# Changing a nanobody against ribose 5-phosphate isomerase

The target is ribose 5-phosphate isomerase from Bacillota, possibly a single domain of it: MSNYFNDKRGQYEKIINILCEYKGINREKLLEILKDKECKYLFFLLIKKYGCDDMKMIQQDFPSINTKNINSNFRKAREKILLNTKIRNMYFEAENVLEKIE

The starting binder is a nanobody, numbered sequentially rather than by an antibody scheme: EVQLVESGGGLVQPGGSLRLSCAASGSSIKYKWVAWYRQAPGKGRELVAGIDPNGSTLYADSVKGRFTISRDNAKNTLYLQMNSLRPEDTAVYYCAFFSRNESSLGDIEYWGQGTLVTVSS

The two are predicted to dock like this:
Amino acid sequence: MSNYFNDKRGQYEKIINILCEYKGINREKLLEILKDKECKYLFFLLIKKYGCDDMKMIQQDFPSINTKNINSNFRKAREKILLNTKIRNMYFEAENVLEKIE
Amino acid sequence: EVQLVESGGGLVQPGGSLRLSCAASGSSIKYKWVAWYRQAPGKGRELVAGIDPNGSTLYADSVKGRFTISRDNAKNTLYLQMNSLRPEDTAVYYCAFFSRNESSLGDIEYWGQGTLVTVSS
């Protein structure tokens, strides 16, 4: 059980690192992820995909996020996957990195 | 070779119903992002409804409660049931599938040829 929570934190940190790399920022500036709509949608898609949407964990980095924020942005992000080739490509690239498919 | 073939379009009166089909061959729809889009004359293409890889559906606000997207994995076919049709639903309807490219960056996109739906008295 403790390893389960550590695994989800590890997945969460990988997601943060991918998004910081996309933005060209250090983790110290991670709040900027949510200022960029493309990275924001990717964040919500990825935390839902990998089950890393524990509120206590996320609120350590993003104190103003709540369940309504997550659900609303996730719904919007699924629309963006279907409407925006750039967002779709970024999301699939993130999946490849996170799945370690080599 | 992946092919998507839409069918089921036609002329229908307001308030009527149509069921669109998108038969896929050469690739399974089960683990893909799949969706219906439409394009009215002189307008841009818009999303109508989609199914994500987990099977969860989403709908444009303009069609919620009237349209139902579904898939039959055994027949490898995507459906759009359209009820309570309105003149503003008149458009060419397209199906599309999207999957990730595991050997390169980006996505793989497949689009059907489109099927015309006309809602007119």

All structures here, and all verdicts on whether a change helps, harms or preserves binding, are computed rather than measured.

## CDR1, CDR3 and the region around the target's Phe92

The binder's Leu105, in CDR3, rests against the target's Glu93. What is your call on leucine 105 to alanine: keep, cut or indifferent?

Result: Indifferent; predicted binding is flat. Alanine still reaches Glu93, so leucine's extra bulk seems to add little. The starting design remains the parent, the best design so far, from which each variant is made.

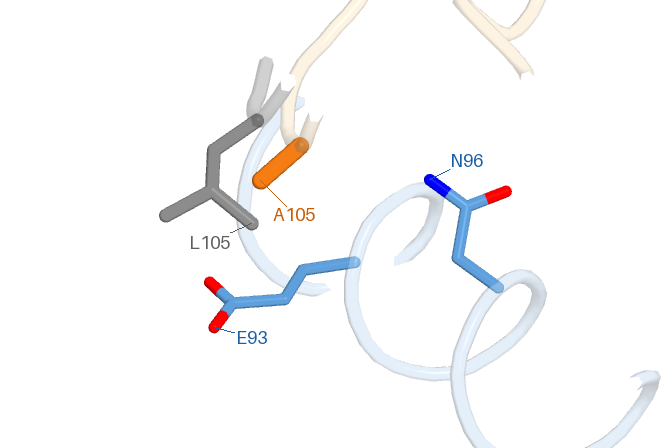
Leucine 105 to alanine near the target's Glu93 and Asn96, with the old side chain gray, the new one orange and target residues blue. Each close-up shows one of several predicted models, with close polar atoms joined by dashes; a bond that most other predictions lack is treated as absent in the text.

Trp33, in CDR1, lies against the target's Arg78, Ile81, Leu82 and Phe92. What does tryptophan 33 to leucine do to binding?

Result: Nothing notable; modelled binding holds steady, and the parent stays. Leucine keeps the three hydrophobic partners and trades Arg78 for Arg88. The binder's Pro53 also gains contact with the target's Ile81 and Tyr91 and a backbone hydrogen bond to Lys49, which may offset the lost ring.

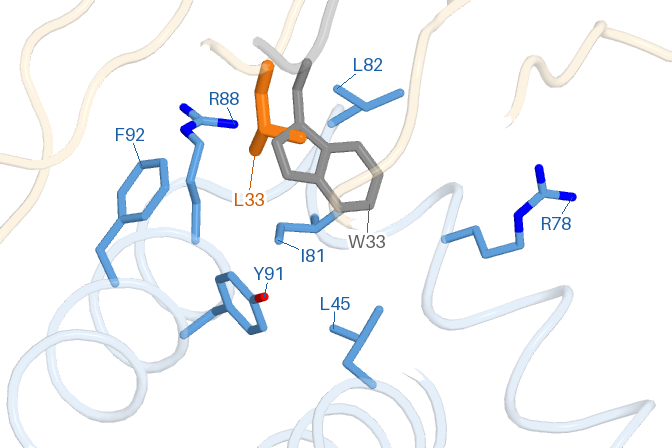
Tryptophan 33 to leucine among the target's Arg78, Ile81, Leu82, Arg88 and Phe92.

In CDR3, Phe98 touches the target's Leu82 and Arg88, and Leu105 touches its Glu93; Tyr59 in CDR2 has no lasting partner. How do tyrosine 59 to valine, phenylalanine 98 to valine and leucine 105 to methionine together affect complex formation?

Result: It is predicted to be strongly disfavoured, with no reliable binding arrangement found. Shrinking Phe98 could leave a gap over Leu82, but the three changes cannot be separated.

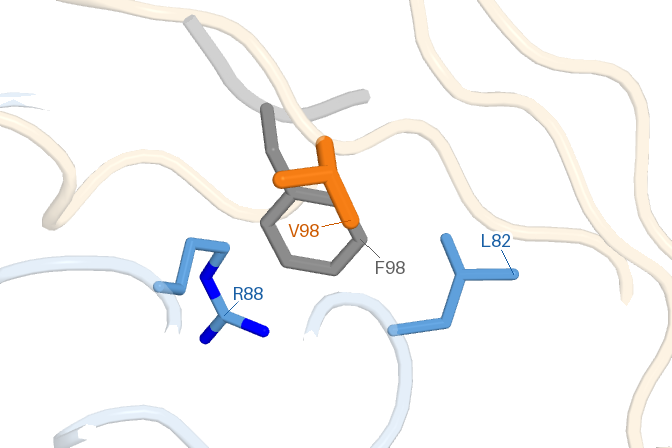
Phenylalanine 98 to valine beside the target's Leu82 and Arg88.

Arg100, in CDR3, lies along the target's Phe92, forms a salt bridge with Glu95 and hydrogen-bonds to Asn96. True or false: the arginine 100 to glutamate variant would outperform the parent?

Result: False; it is predicted to fall far behind and cannot be placed confidently on the target. Reversing the charge probably turns attraction to Glu95 into repulsion.

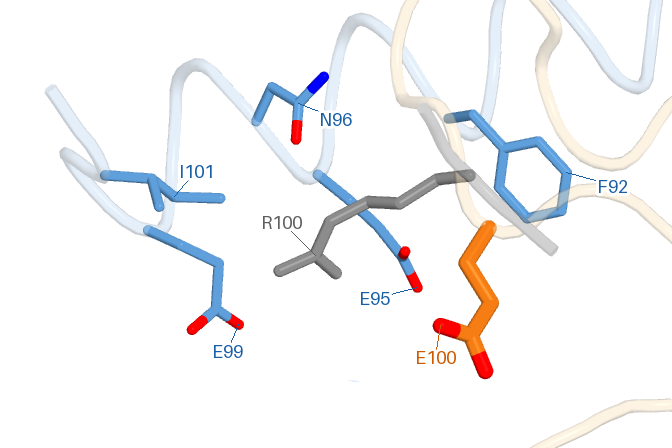
Arginine 100 to glutamate, laid onto the parent's pose, near the target's Phe92, Glu95, Asn96 and Glu99.

The binder's Ser99, in CDR3, only grazes the target's Phe92. Keep, cut or indifferent: serine 99 to asparagine?

Result: Indifferent; computed binding is level, so the parent stays. Asparagine is just as marginal a neighbour of Phe92, and its amide apparently finds no target partner.

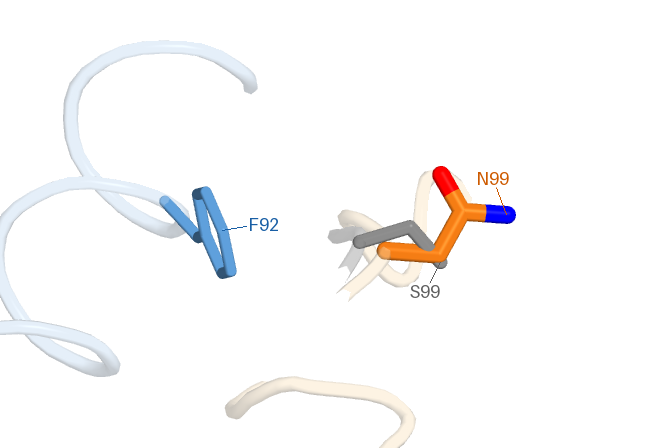
Serine 99 to asparagine beside the target's Phe92.

Asp107, in CDR3, contacts the target's Arg88 and Phe92, with a salt bridge to Arg88 and a backbone hydrogen bond to Asn89. What does aspartate 107 to serine do to binding?

Result: It strengthens predicted binding, and this variant becomes the parent. Serine gives up the salt bridge but keeps the other contacts and adds another hydrogen bond to Asn89. The binder's Glu109 already pairs with Arg88, so a small neutral side chain may fit here better than a second acid.

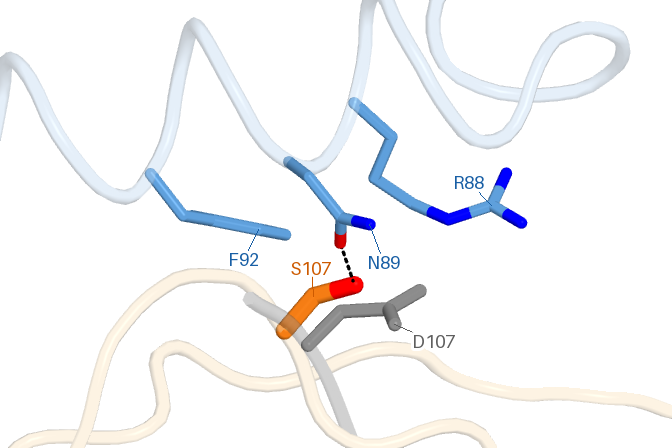
Aspartate 107 to serine beside the target's Arg88, Asn89 and Phe92.

## CDR2 and the target's Arg78

Thr57, in CDR2, only brushes the target's Arg78. Predict the effect of threonine 57 to glutamate on complex formation.

Result: It is predicted to be unaffected, and the change is not retained. Glutamate forms no salt bridge with Arg78, probably because it sits too far away.

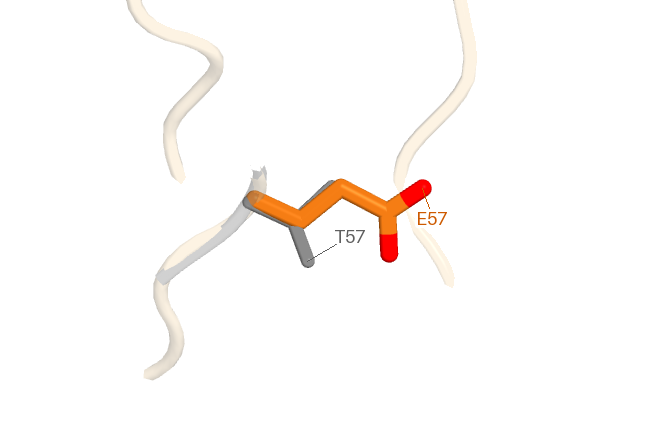
Threonine 57 to glutamate, with no target residue near enough to draw.

In CDR2, Gly50 skims the target's Leu82, while Leu58 covers its Arg78, Glu79 and Leu82. Leu105 meets its Glu93. True or false: a variant with glycine 50 to aspartate, leucine 58 to glycine and leucine 105 to glutamate would beat the parent?

Result: False; it is predicted to underperform. Asp50 gains a salt bridge to Arg78 and touches Leu82, but Gly58 loses nearly all contact and Glu105 puts a like charge beside Glu93. The binder's Ala35 and Tyr37 also stop packing on Leu82, and its Trp33 leaves Phe92. Lost packing and repulsion plausibly outweigh the new ion pair.

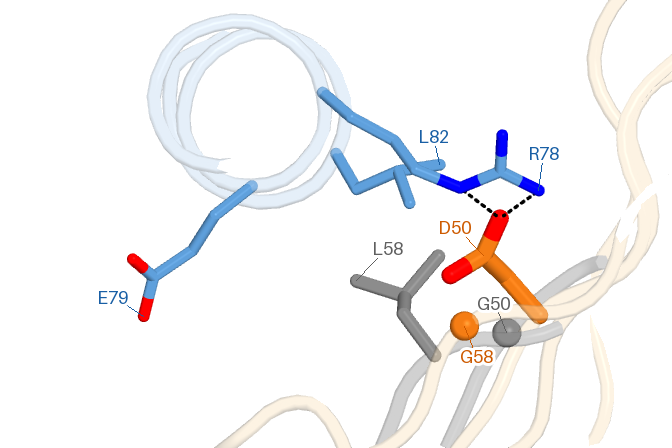
Leucine 58 to glycine and glycine 50 to aspartate beside the target's Arg78, Glu79 and Leu82.

## CDR3 and the target's acidic patch

In this parent, Trp33 touches the target's Leu45, Arg78, Ile81, Leu82 and Phe92. Ser99 grazes Phe92, and Arg100 engages the target's Phe92, Glu95, Asn96 and Glu99. What is your call on tryptophan 33 to aspartate, serine 99 to arginine and arginine 100 to leucine together?

Result: Cut; predicted binding worsens greatly, and no dependable model of the complex emerges. A charge on the hydrophobic patch and the loss of the Glu95 salt bridge are both plausible causes.

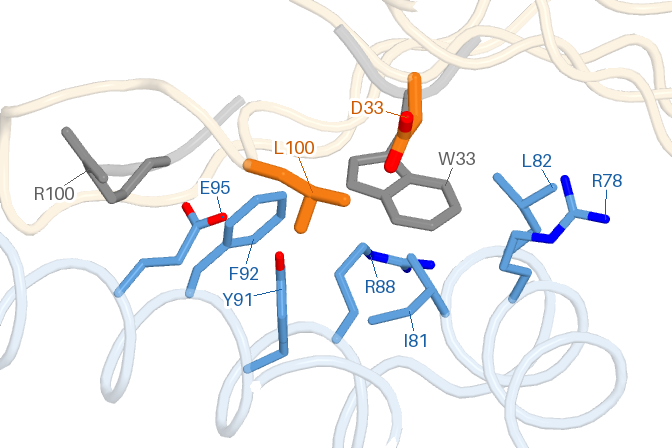
Arginine 100 to leucine and tryptophan 33 to aspartate, laid onto the parent's pose, near the target's Ile81, Leu82, Phe92 and Glu95.

With Ser107 in place, the binder's Arg100 still pairs with the target's Glu95 and contacts its Phe92, Asn96 and Glu99. What does arginine 100 to glutamate do in this setting?

Result: It weakens predicted binding sharply, again leaving no convincing arrangement. An acid appears ill suited to a place flanked by two target glutamates.

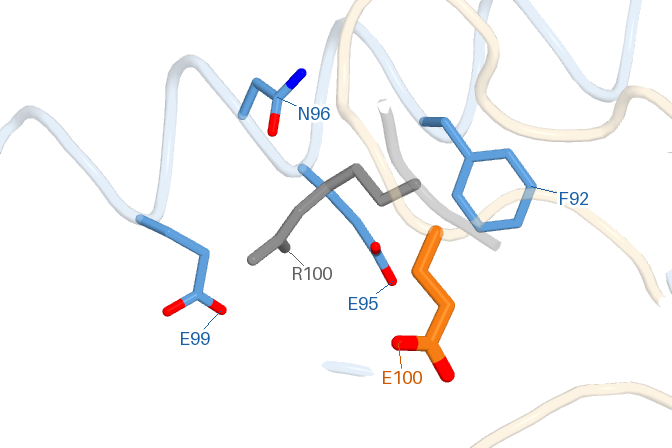
Arginine 100 to glutamate, laid onto the parent's pose, beside the target's Phe92, Glu95, Asn96 and Glu99.

In CDR3, Glu102 makes a backbone hydrogen bond to the target's Lys100, Leu105 touches its Glu93, and Glu109 forms a salt bridge with its Arg88. Predict how glutamate 102 to tyrosine, leucine 105 to glycine and glutamate 109 to aspartate together affect complex formation.

Result: It is predicted to be favoured, and all three changes pass into the new parent. Asp109 keeps the Arg88 salt bridge, while Tyr102 and Gly105 hardly meet the target. Ser107 loses its extra bond to Asn89, but Arg100 gains a salt bridge to the target's Glu99. The loop may sit better against this acidic surface, though no single change can be credited.

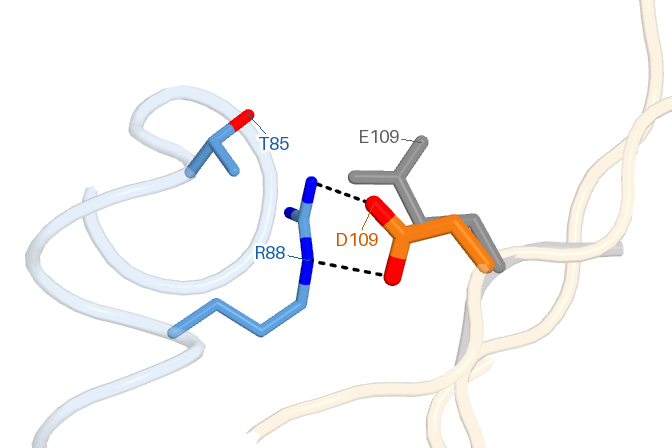
Glutamate 109 to aspartate beside the target's Thr85 and Arg88.

## Around the target's Leu82 and Arg88

Trp33 still spans the target's Leu45, Arg78, Ile81, Leu82 and Phe92. True or false: tryptophan 33 to leucine would outperform this parent?

Result: False; the two are predicted to tie, so tryptophan stays. Leucine touches Ile81, Arg88 and Phe92, and the binder's Pro53 again picks up the target's Lys49, Ile81 and Tyr91, perhaps compensating.

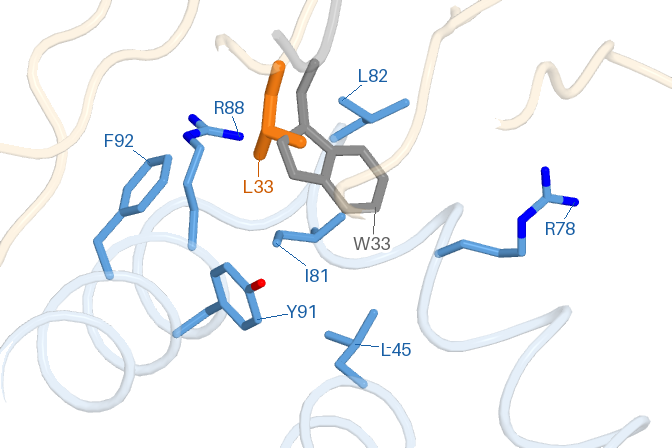
Tryptophan 33 to leucine among the target's Leu45, Ile81, Leu82, Arg88 and Phe92.

Trp33 and Leu58 both contact the target's Arg78 and Leu82, while Ser99 skims its Phe92. Keep, cut or indifferent: tryptophan 33 to leucine with leucine 58 to valine and serine 99 to glutamate?

Result: Cut; predicted binding worsens. Leu33 holds the hydrophobic patch, but Val58 reaches only Glu79, and the new glutamate still just grazes Phe92. Since Leu33 alone is tolerated, the shorter side chain at 58, the added charge or the combination is the likelier cause.

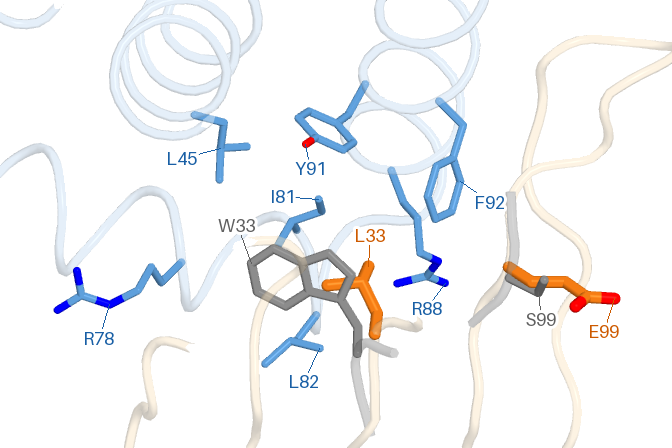
Tryptophan 33 to leucine and serine 99 to glutamate near the target's Ile81, Leu82, Arg88 and Phe92.

Ala35, in CDR1, sits against the target's Leu82. What does alanine 35 to isoleucine do to binding?

Result: It weakens modelled binding greatly. Isoleucine still touches Leu82, and the binder's Gly105 gains a backbone bond to Glu93. However, framework Leu47 leaves the target's Leu83, and the binder's Asn101 loses its bond to Asn96. The branched side chain probably crowds a snug site and shifts the binder.

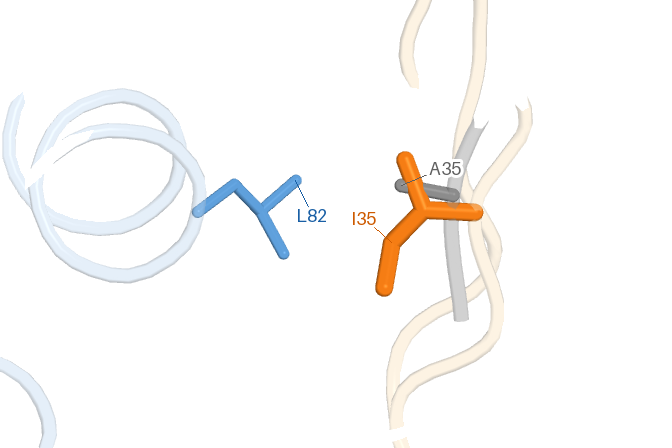
Alanine 35 to isoleucine against the target's Leu82.

The binder's Asp109 forms a salt bridge with the target's Arg88. Predict the effect of aspartate 109 to leucine on complex formation.

Result: It is predicted to be strongly disfavoured. Leucine scarcely reaches Arg88, although Ser107 regains its extra bond to Asn89. With position 107 already neutral, the change removes Arg88's remaining salt bridge, which likely explains the drop.

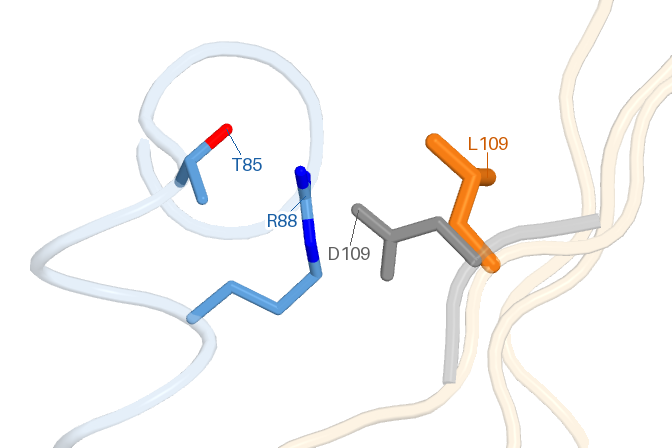
Aspartate 109 to leucine beside the target's Thr85 and Arg88.

## Where CDR1 and CDR2 meet the target's Arg78

Trp33 covers the target's hydrophobic patch, Ser56 in CDR2 brushes its Arg78, and Ser103 in CDR3 has no consistent partner. True or false: tryptophan 33 to leucine, serine 56 to threonine and serine 103 to tyrosine would together beat the parent?

Result: False; the variant is predicted to underperform. Thr56 rests on Arg78, Tyr103 finds no partner, and Leu33 touches only Ile81 and Leu82. The binder's Asp52 loses its Arg78 salt bridge, its Ala35 and Leu58 leave Leu82, and its Lys64 nears the target's like-charged Arg75. This suggests a shifted fit, without showing which change causes it.

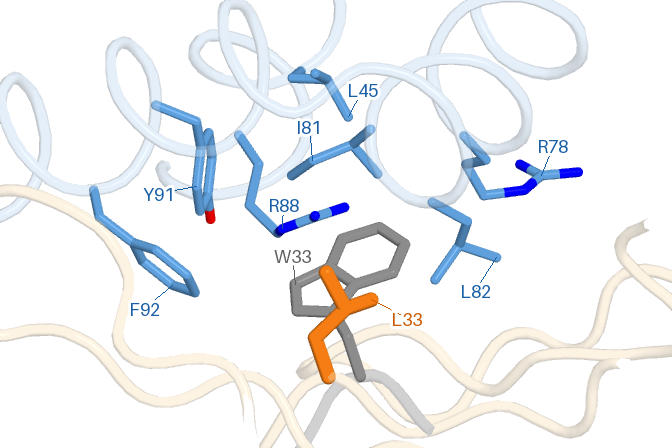
Tryptophan 33 to leucine near the target's Arg78, Ile81, Leu82 and Phe92.

Asp52, in CDR2, pairs with the target's Arg78, and Leu58 touches its Arg78, Glu79 and Leu82. Arg100 bridges the target's Glu95 and Glu99. What is your call on aspartate 52 to tyrosine, leucine 58 to phenylalanine and arginine 100 to histidine together?

Result: Cut; predicted binding worsens. Tyr52 contacts Leu82 and bonds to the Arg78 backbone, Phe58 touches only Glu79, and His100 hydrogen-bonds to Glu95, Asn96 and the Phe92 backbone. The binder's Trp33 and Ala35 slip off Leu82. The new hydrogen bonds seemingly cannot replace the lost salt bridges and packing.

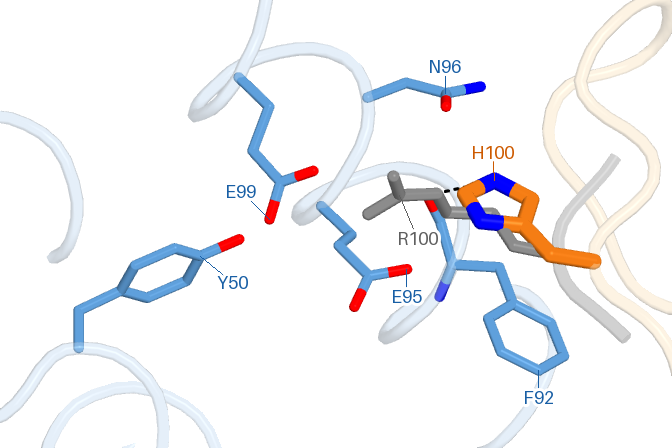
Arginine 100 to histidine near the target's Phe92, Glu95, Asn96 and Glu99.

Trp33, Asp52 and Ser56 all meet the target's Arg78, through packing, a salt bridge and a glancing contact respectively. What do tryptophan 33 to leucine, aspartate 52 to asparagine and serine 56 to isoleucine together do to binding?

Result: They weaken predicted binding greatly. Ile56 lies against Arg78, but Asn52 hardly reaches it. Leu33 keeps only Ile81 and Leu82, and the binder's Ala35 and Leu58 lose Leu82. The missing charge at 52 is a reasonable suspect, though it is never tested alone.

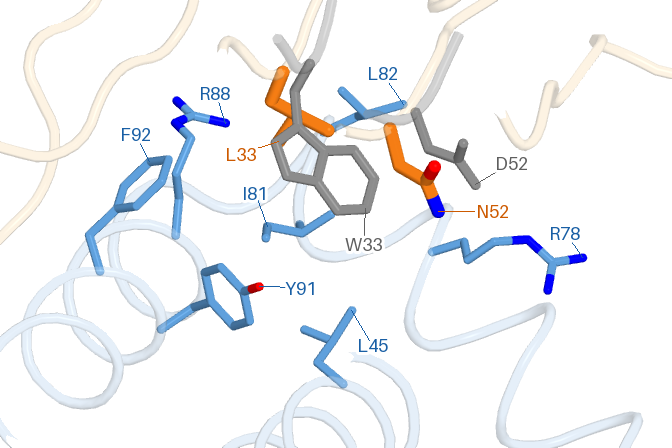
Tryptophan 33 to leucine and aspartate 52 to asparagine near the target's Arg78, Ile81, Leu82 and Phe92.

## What the target asks of a binder

The best design carries aspartate 107 to serine, glutamate 102 to tyrosine, leucine 105 to glycine and glutamate 109 to aspartate. It is predicted to bind better than the starting nanobody, with moderate confidence in the modelled interface.

Its sequence is: EVQLVESGGGLVQPGGSLRLSCAASGSSIKYKWVAWYRQAPGKGRELVAGIDPNGSTLYADSVKGRFTISRDNAKNTLYLQMNSLRPEDTAVYYCAFFSRNYSSGGSIDYWGQGTLVTVSS

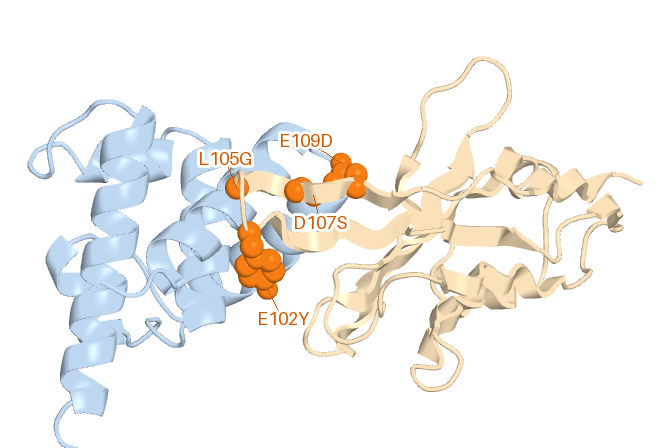
The final complex, with the target pale blue, the binder pale orange and side chains that differ from the start as orange spheres.

The predictions favor close hydrophobic cover of the target's Ile81, Leu82 and Phe92, shared among the binder's Trp33, Ala35, Leu58 and Phe98, with framework Tyr37 and Leu47 also meeting Leu82. Position 33 accepts tryptophan or leucine, while 35 does best kept small. Every variant replacing Leu58 or Phe98 fares worse, though always alongside other changes.

Around this core, the predictions favor complementary charges: arginine at binder position 100 for the target's Glu95 and Glu99, an acid at 109 for its Arg88 and, less certainly, aspartate at 52 for its Arg78. With that acid at 109, serine suits 107 better than aspartate. Single changes at binder positions 57, 99 and 105 make little difference. The predictions argue most clearly against an acid at 100, a bulky branched side chain at 35 and a hydrophobic replacement for the acid at 109.